# Variants of a minibinder against a Streptomyces anti-sigma factor antagonist

The target was an anti-sigma factor antagonist from Streptomyces.

Target sequence: MAAEDAPEAEAAGTEHRGPHVVRVSGEMDLDHAGALRETLAAALARAPEGAEIIVDLRNSSFCDSAGLNTLLDARRQAVRTGHVLRLAAPSHQLLRLLELTGSGGSFPLDATVPG

Starting minibinder: PNPKMVKKIKKLFRKAIKKYFVDEEIVEEFKKVGSIKEFKKFLKEVLKFAPNEDLKEKILELLESTDDPKTIFALILAFSGLIDRMFP

In silico complex, binder last:
């Protein structure tokens, strides 16, 4: 009954080297920030040492300041625990918000979700 | 803040969110709602209730360096949730 680990093809008891993907659906806004925070915290807590966490944003078209704060908080937690939090397929609106707030260097960005 | 201005701004939030994009049509409507000075004053009042001090400072600095209405609307839109709670 353990929480699900790294994705397919991982052999039990070996090093964890693959990315872990957190899929976000819907708006990253004030009303949803709590749920987003819990999801990202859980992903970081279960991530193997050295793993990158990919936040898949293909289905998230809007992010307000509460959503951004949640992403930035998760990045700080990732740094403290030796992980990298990457954003994949961020909306144009989120990219603009990152630029305007000087947060554009805070996250590695991918146009598509790996694997 | 001017209640009519806030009501019109909130209507533009719905349009921008539905489109997933702040296009030139939305910017032109926004420019008719009020002056750049009024919009900056409004956003500064909203920022008093924003919890992230680093983000708040970066936005305040940006507001001192730009009068671009597309940029100002994008910043106001980023606080749509807080604005909805402050001005139901």
């Amino acid at each position: 009954m353990a929480a699900e680990d790294a994705p397919e093809a991982e052999a039990a008891g070996t090093e964890h080297r693959g990315p872990h993907v957190v899929r976000v659906s819907g708006e990253m806004d004030l009303d949803h920030a709590g749920a987003l925070r819990e999801t990202l915290a859980a992903a970081l807590a279960r991530a193997p040492e050295g793993a990158e966490i990919i936040v898949d944003l293909r289905n998230s078209s809007f992010c307000d300041s509460a959503g951004l704060n949640t992403l930035l908080d998760a990045r700080r937690q990732a740094v403290r625990t030796g992980h990298v939090l990457r954003l994949a397929a961020p909306s144009h609106q989120l990219l603009r918000l990152l630029e305007l707030t000087g947060s554009g260097g805070s996250f590695p960005l991918d146009a598509t979700v790996p694997g | 803040p001017n209640p009519k201005m806030v009501k019109k701004i909130k209507k533009l939030f719905r349009k921008a969110i539905k489109k997933y994009f702040v296009d030139e049509e939305i910017v032109e409507e926004f420019k008719k709602v009020g002056s750049i000075k009024e919009f900056k004053k409004f956003l500064k009042e909203v920022l008093k209730f924003a919890p992230n001090e680093d983000l708040k400072e970066k936005i305040l600095e940006l507001l001192e360096s730009t009068d671009d209405p597309k940029t100002i609307f994008a910043l106001i839109l980023a606080f749509s949730g807080l604005i909805d709670r402050m001005f139901p």

All structures and binding effects here were computed rather than measured, and may be mistaken.

Round 1. The swap L62A greatly reduced predicted binding relative to the starting design, the first baseline. In the binder's fourth helix, L62 had rested against target L100, and with alanine there the binder could not be placed reliably. A methyl group was probably too short to cover that hydrophobic side chain.

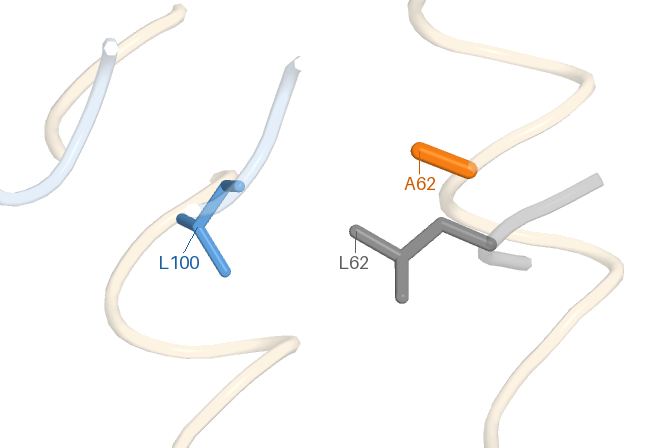
L62A overlaid on the earlier design's pose, with the old side chain in gray, the new one in orange and target L100 in blue. Only one of the repeated predictions is pictured each time, with dashes for its possible hydrogen bonds; the discussion ignores those that don't recur across predictions.

Round 2. With K58Q, the binder was predicted to bind far worse. Its K58, one turn earlier in the same helix, had lain against target T101, while the variant had no dependable binding mode. The lysine had made no salt bridge to the target, so the loss may reflect the packing of its long aliphatic stem, which glutamine only partly reproduces.

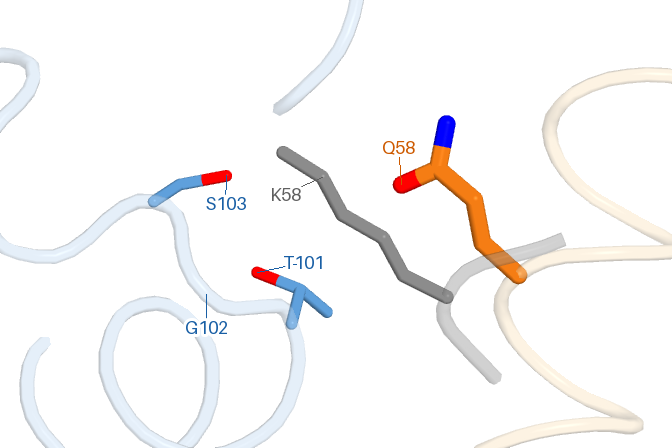
K58Q overlaid on the earlier design's pose, near target T101, G102 and S103.

Round 3. L62F was expected to give a weaker binder. Phenylalanine kept the hydrophobic character of the leucine that had met target L100, yet the modelled complex became uncertain. Hydrophobicity alone was apparently insufficient here, perhaps because a rigid ring fitted less easily than an aliphatic chain.

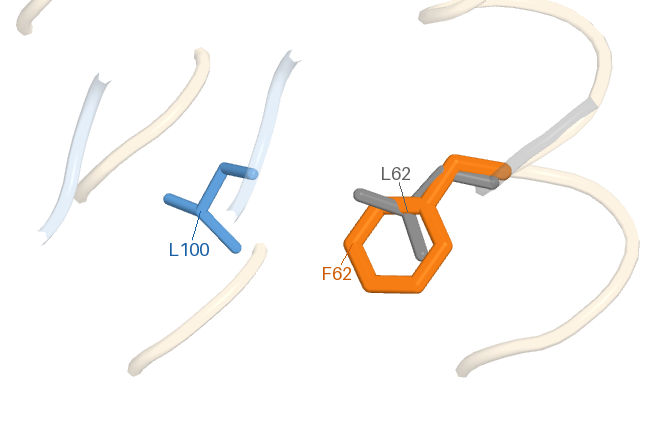
The L62F swap beside target L100.

Round 4. F49N left predicted binding essentially unchanged. This position lay in the binder's third helix, and neither the phenylalanine nor the asparagine made a persistent contact with the target. That probably explains why so large a change in chemistry mattered so little. The swap was not kept.

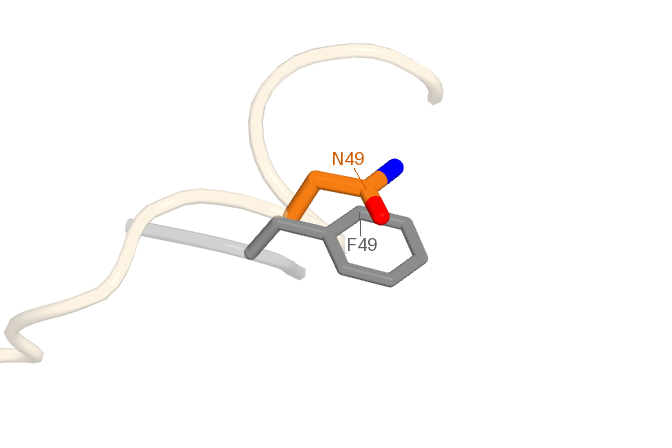
The F49N swap, with no target residue close enough to be drawn.

Round 5. The pair D68N+A74L reduced predicted binding. Binder D68, in a loop, had only grazed target R96, and A74, in the fifth helix, had just reached target L100. The variant gave no trustworthy arrangement from which to read new contacts. Losing a negative charge near the arginine or adding hydrophobic bulk could each have been responsible.

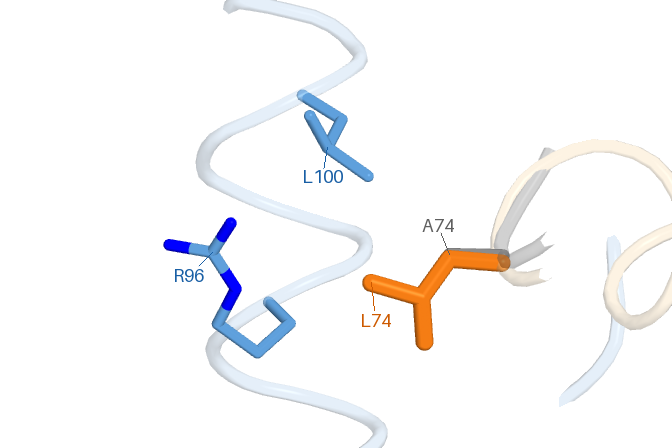
The A74L swap with target R96 and L100.

Round 6. L77P was predicted to bind worse than the starting design, which remained the baseline. The binder's L77 had leaned on target F62 from the fifth helix, and with proline the docking was no longer well defined. Proline lacks a backbone amide hydrogen, so it may have distorted the helix as well as removing the leucine's contact.

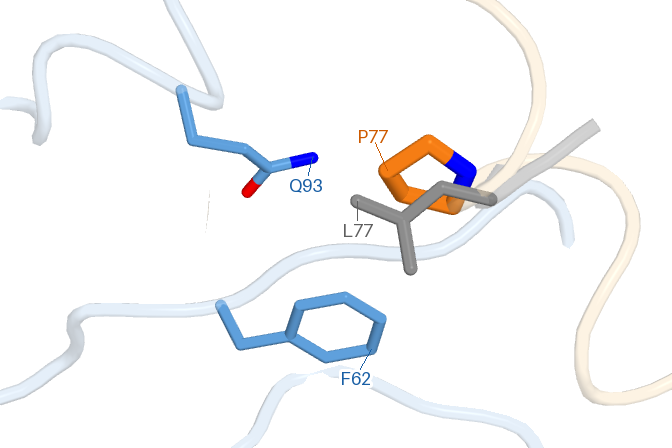
The L77P swap near target F62 and Q93.

Round 7. A74E greatly improved predicted binding and became the baseline. Where the binder's alanine had merely brushed target L100, glutamate lay along target R96 and formed a salt bridge with it. Binder T71 already hydrogen-bonded to that arginine, so the acid probably reinforced an existing anchor. The leucine tried here in round 5 could not have paired with the charge, although its effect was mixed with that of a second swap.

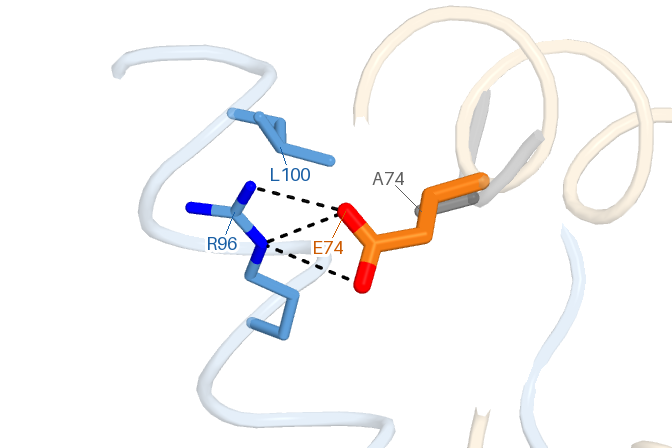
The A74E swap with target R96 and L100.

Round 8. On the new baseline, L77F was expected to reduce affinity sharply. The phenylalanine kept the leucine's contact with target F62 and also reached target Q93. Elsewhere, binder L55 gained a contact with target S65, and binder S80 one with target F62. These additions do not explain the loss, though the ring may have been awkward to accommodate. A longer set of contacts was no guarantee of a better prediction.

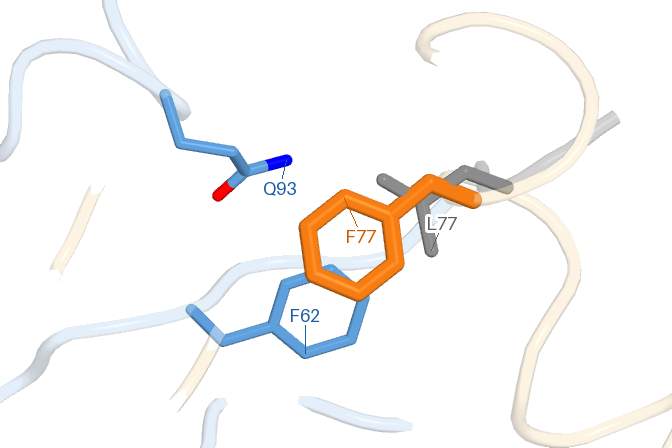
The L77F swap near target F62 and Q93.

Round 9. Combining L55G+L77I gave a design expected to be a much weaker binder. Its L55, in the fourth helix, had sat against target L68 and T101, and its L77 against target F62, but no convincing complex emerged once both were changed. Glycine removes a side chain entirely and isoleucine branches closer to the backbone. Both suit helices less well than leucine, and either could have contributed.

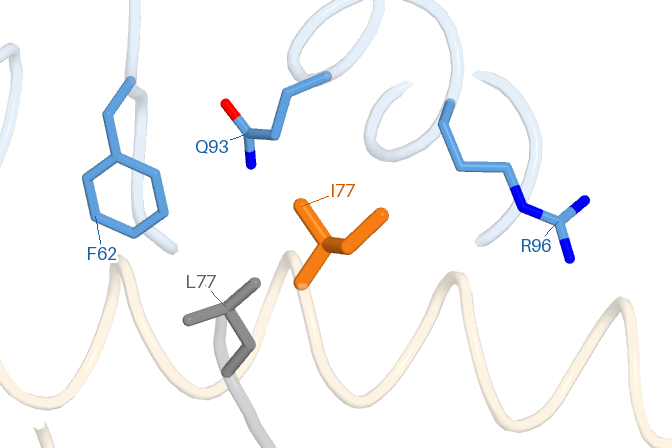
L77I overlaid on the earlier design's pose, with target F62, Q93 and R96.

Round 10. Y20G was predicted to bind better and joined A74E in the baseline. The binder's tyrosine, in a loop, had rested on target S61, whereas glycine made a main-chain hydrogen bond to the backbone of target Q93. Binder I17 also gained a contact with target E27. Removing the ring may have let the loop and the neighbouring first helix settle more comfortably against the target.

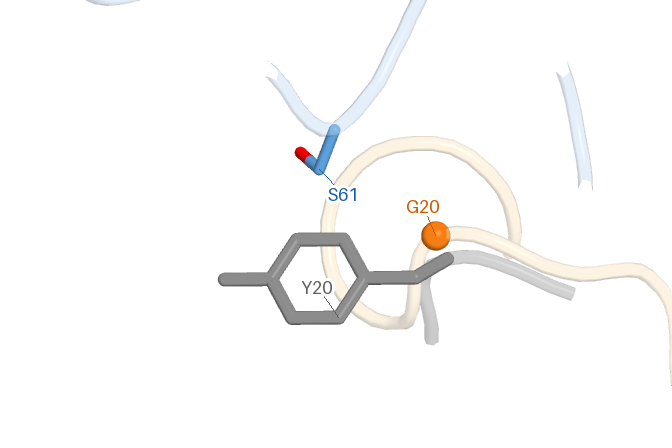
The Y20G swap beside target S61.

Round 11. Predicted binding stayed about the same with F21D, which was not carried forward. In the same binder loop, F21 had skimmed target H92 and Q93, and the aspartate retained only a glancing contact with H92. The position seemed too peripheral for the choice between a ring and an acid to matter.

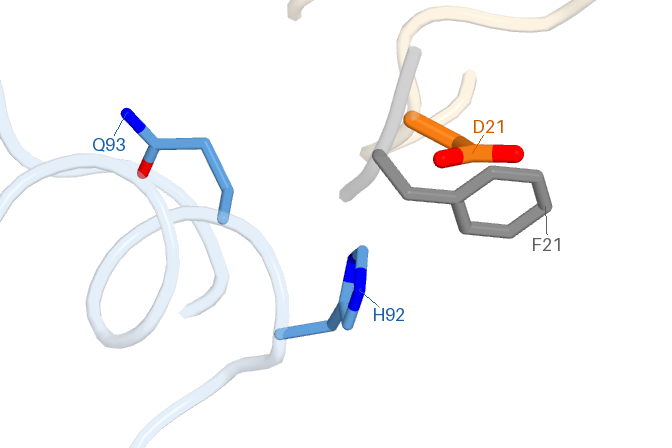
The F21D swap near target H92 and Q93.

Round 12. I17R+G20K made no appreciable difference to predicted binding, so the baseline stood. In the binder's first helix, I17 had touched target E27 and F62 and made a backbone hydrogen bond to S61. Arginine kept the F62 contact and formed salt bridges with target E27 and D29, while binder K20 lay against target S61 in place of the glycine's bond to Q93. Gains and losses may have cancelled, or the salt bridges may have been worth little in competition with water.

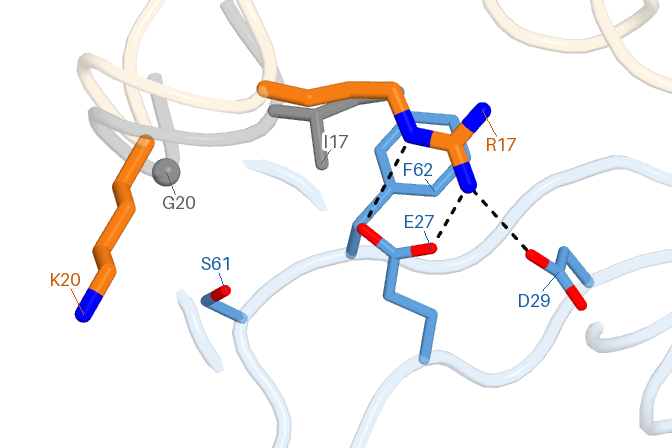
The I17R+G20K swaps with target E27, D29, S61 and F62.

Round 13. The L55A+F79M variant was predicted to bind worse. Alanine lost binder L55's contact with target L68 and scarcely reached T101, while methionine, in the fifth helix, kept only a trace of binder F79's contact with target S65. Binder G81 gained a backbone hydrogen bond to target D64, and binder I17 lost touch with target E27. Thinner packing was a plausible cause, but it could not be assigned to either swap alone.

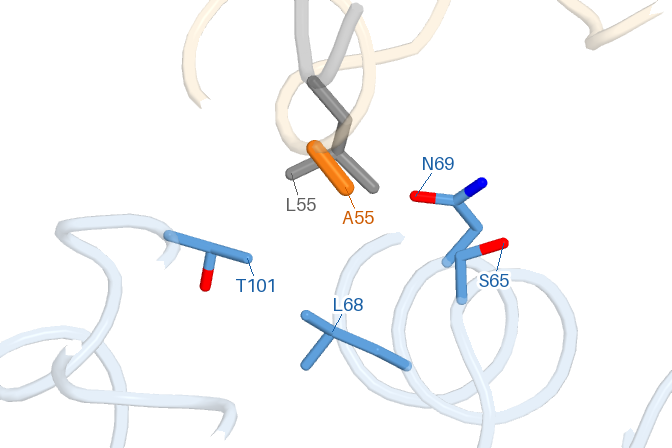
The L55A swap among target S65, L68, N69 and T101.

Round 14. With N52E, predicted binding was effectively unchanged, and the baseline kept its asparagine. That binder loop residue had both touched and hydrogen-bonded to target N69. Glutamate gave up the hydrogen bond but lay against target S65 as well as N69, which suggests that the bond was dispensable or that the broader contact made up for it.

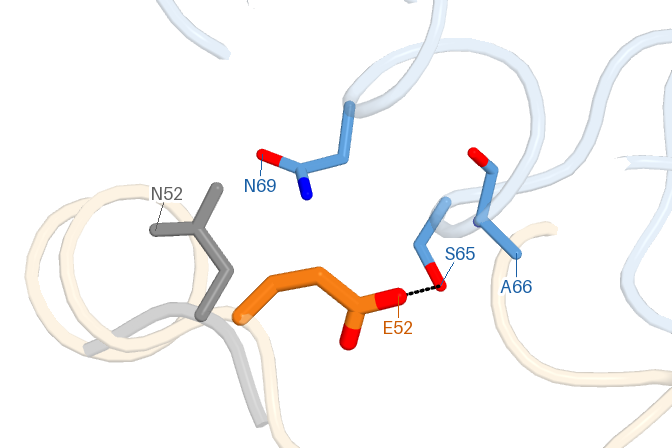
The N52E swap near target S65, A66 and N69.

Round 15. Together, L62K+F79Q were expected to enhance affinity, and both entered the baseline. Binder K62 preserved the contact with target L100, presumably through a flexible aliphatic stem that neither alanine nor phenylalanine could offer. Binder Q79 replaced the ring's packing against target S65 with a hydrogen bond, a natural match for a small polar residue. Binder G81 also gained a backbone hydrogen bond to target D64, as it had in round 13. Neither swap was tested alone, so the credit belongs to the pair.

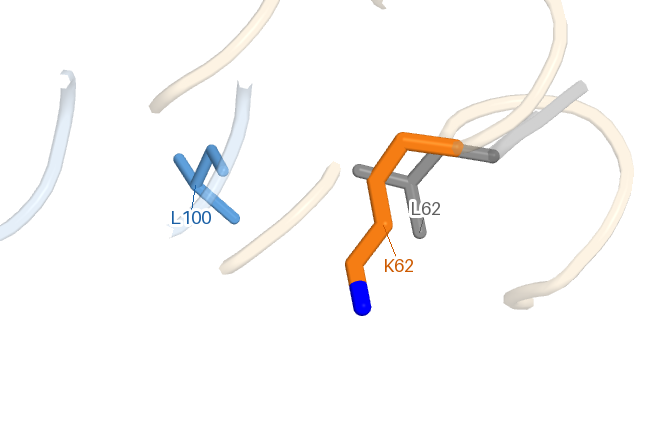
The L62K swap beside target L100.

Round 16. L75F caused a large drop in predicted binding. From the binder's fifth helix, L75 had nestled against target L100, and with phenylalanine the binder's position on the target became uncertain. Binder K62 converged on the same target leucine, so there may have been too little room for a broad, rigid ring.

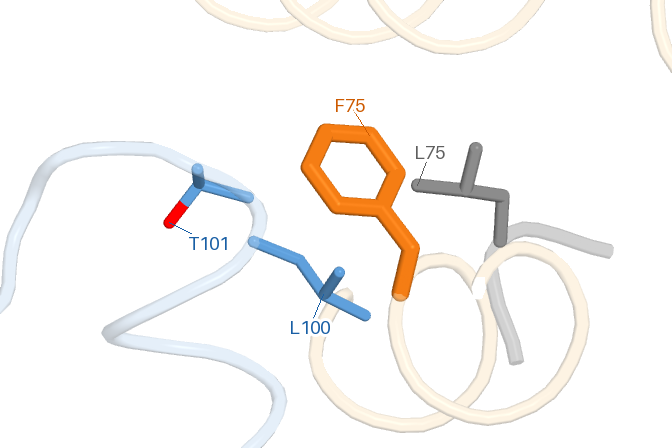
L75F overlaid on the earlier design's pose, with target L100 and T101.

Round 17. L55M was predicted to bind about as well as the baseline and was not retained. By this stage binder L55 touched target S65, L68, N69 and T101, and methionine reached the same residues, although binder N52 lost its hydrogen bond to target N69. A nonpolar chain of similar size seemed to serve equally well, consistent with the poorer predictions for the pairs that put glycine or alanine here.

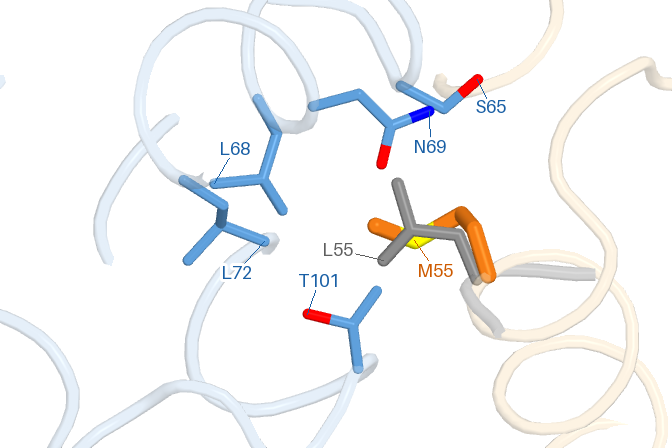
The L55M swap among target S65, L68, N69, L72 and T101.

Round 18. On its own, I17R left predicted binding much as it was, and the isoleucine stayed. The binder's arginine preserved the contacts with target E27 and F62 and added a salt bridge to E27. As in round 12, pairing charges here brought no net benefit, possibly because the attraction only repaid the cost of desolvating and ordering a flexible side chain.

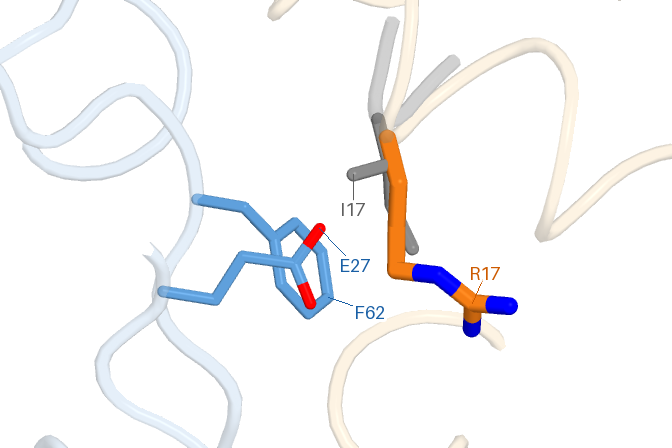
The I17R swap with target E27 and F62.

Round 19. G81P was expected to make a weaker binder. In the binder's fifth helix, proline touched target D29, F62 and D64 but lost the glycine's backbone hydrogen bond to D64. Binder I17 exchanged its contact with target E27 for a backbone hydrogen bond to S61, and binder G20 regained its bond to target Q93. Losing the D64 bond, straining the helix, or both probably outweighed these additions.

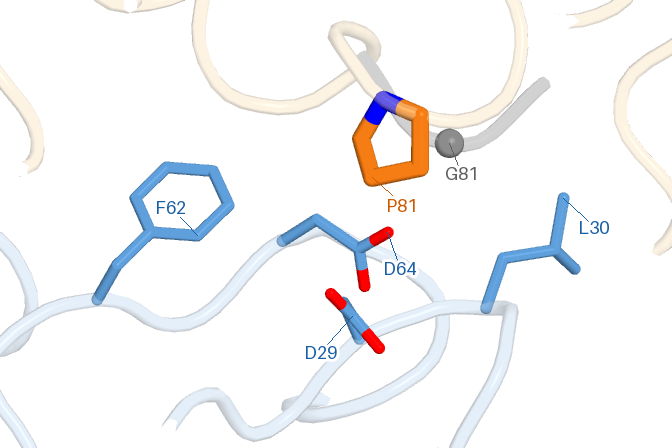
The G81P swap among target D29, L30, F62 and D64.

The best design overall was the baseline from round 15, carrying Y20G+L62K+A74E+F79Q. It was predicted to bind far better than the start, and its interface was modelled with confidence.

Final sequence: PNPKMVKKIKKLFRKAIKKGFVDEEIVEEFKKVGSIKEFKKFLKEVLKFAPNEDLKEKILEKLESTDDPKTIFELILAQSGLIDRMFP

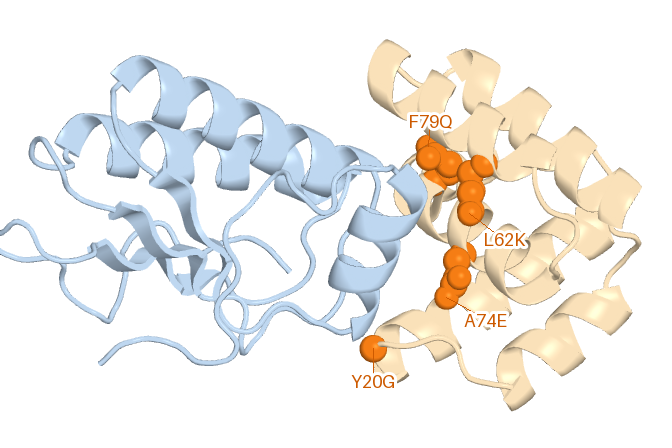
The whole final complex, with the target in pale blue, the binder in pale orange and the side chains that differ from the start as orange spheres.

The predictions favored an interface carried mainly by the binder's fourth and fifth helices. The clearest preference was for glutamate at binder position 74, which joined T71 in holding target R96. Around target L100 and T101, they favored aliphatic reach: leucine at binder position 75, lysine at 58, and lysine or leucine at 62. Binder position 55 suited leucine or methionine against the target's L68 patch, and position 77 suited leucine against target F62.

Around target D64 and S65, the favored design used hydrogen bonds, from the backbone at binder A78 and G81 and from Q79, whose benefit was seen only alongside K62. Binder R85 touched target L30 and paired with D31, but was never varied. At binder position 20, glycine was preferred to tyrosine, probably more for shedding the ring than for its bond to target Q93, which did not persist in the final model.

The predictions argued against phenylalanine at binder positions 62, 75 and 77, against proline in the fifth helix, and against shortening the side chains at 58, 62 and probably 55. Added charges at binder positions 17, 21 and 52 brought no predicted gain, even where they made new salt bridges.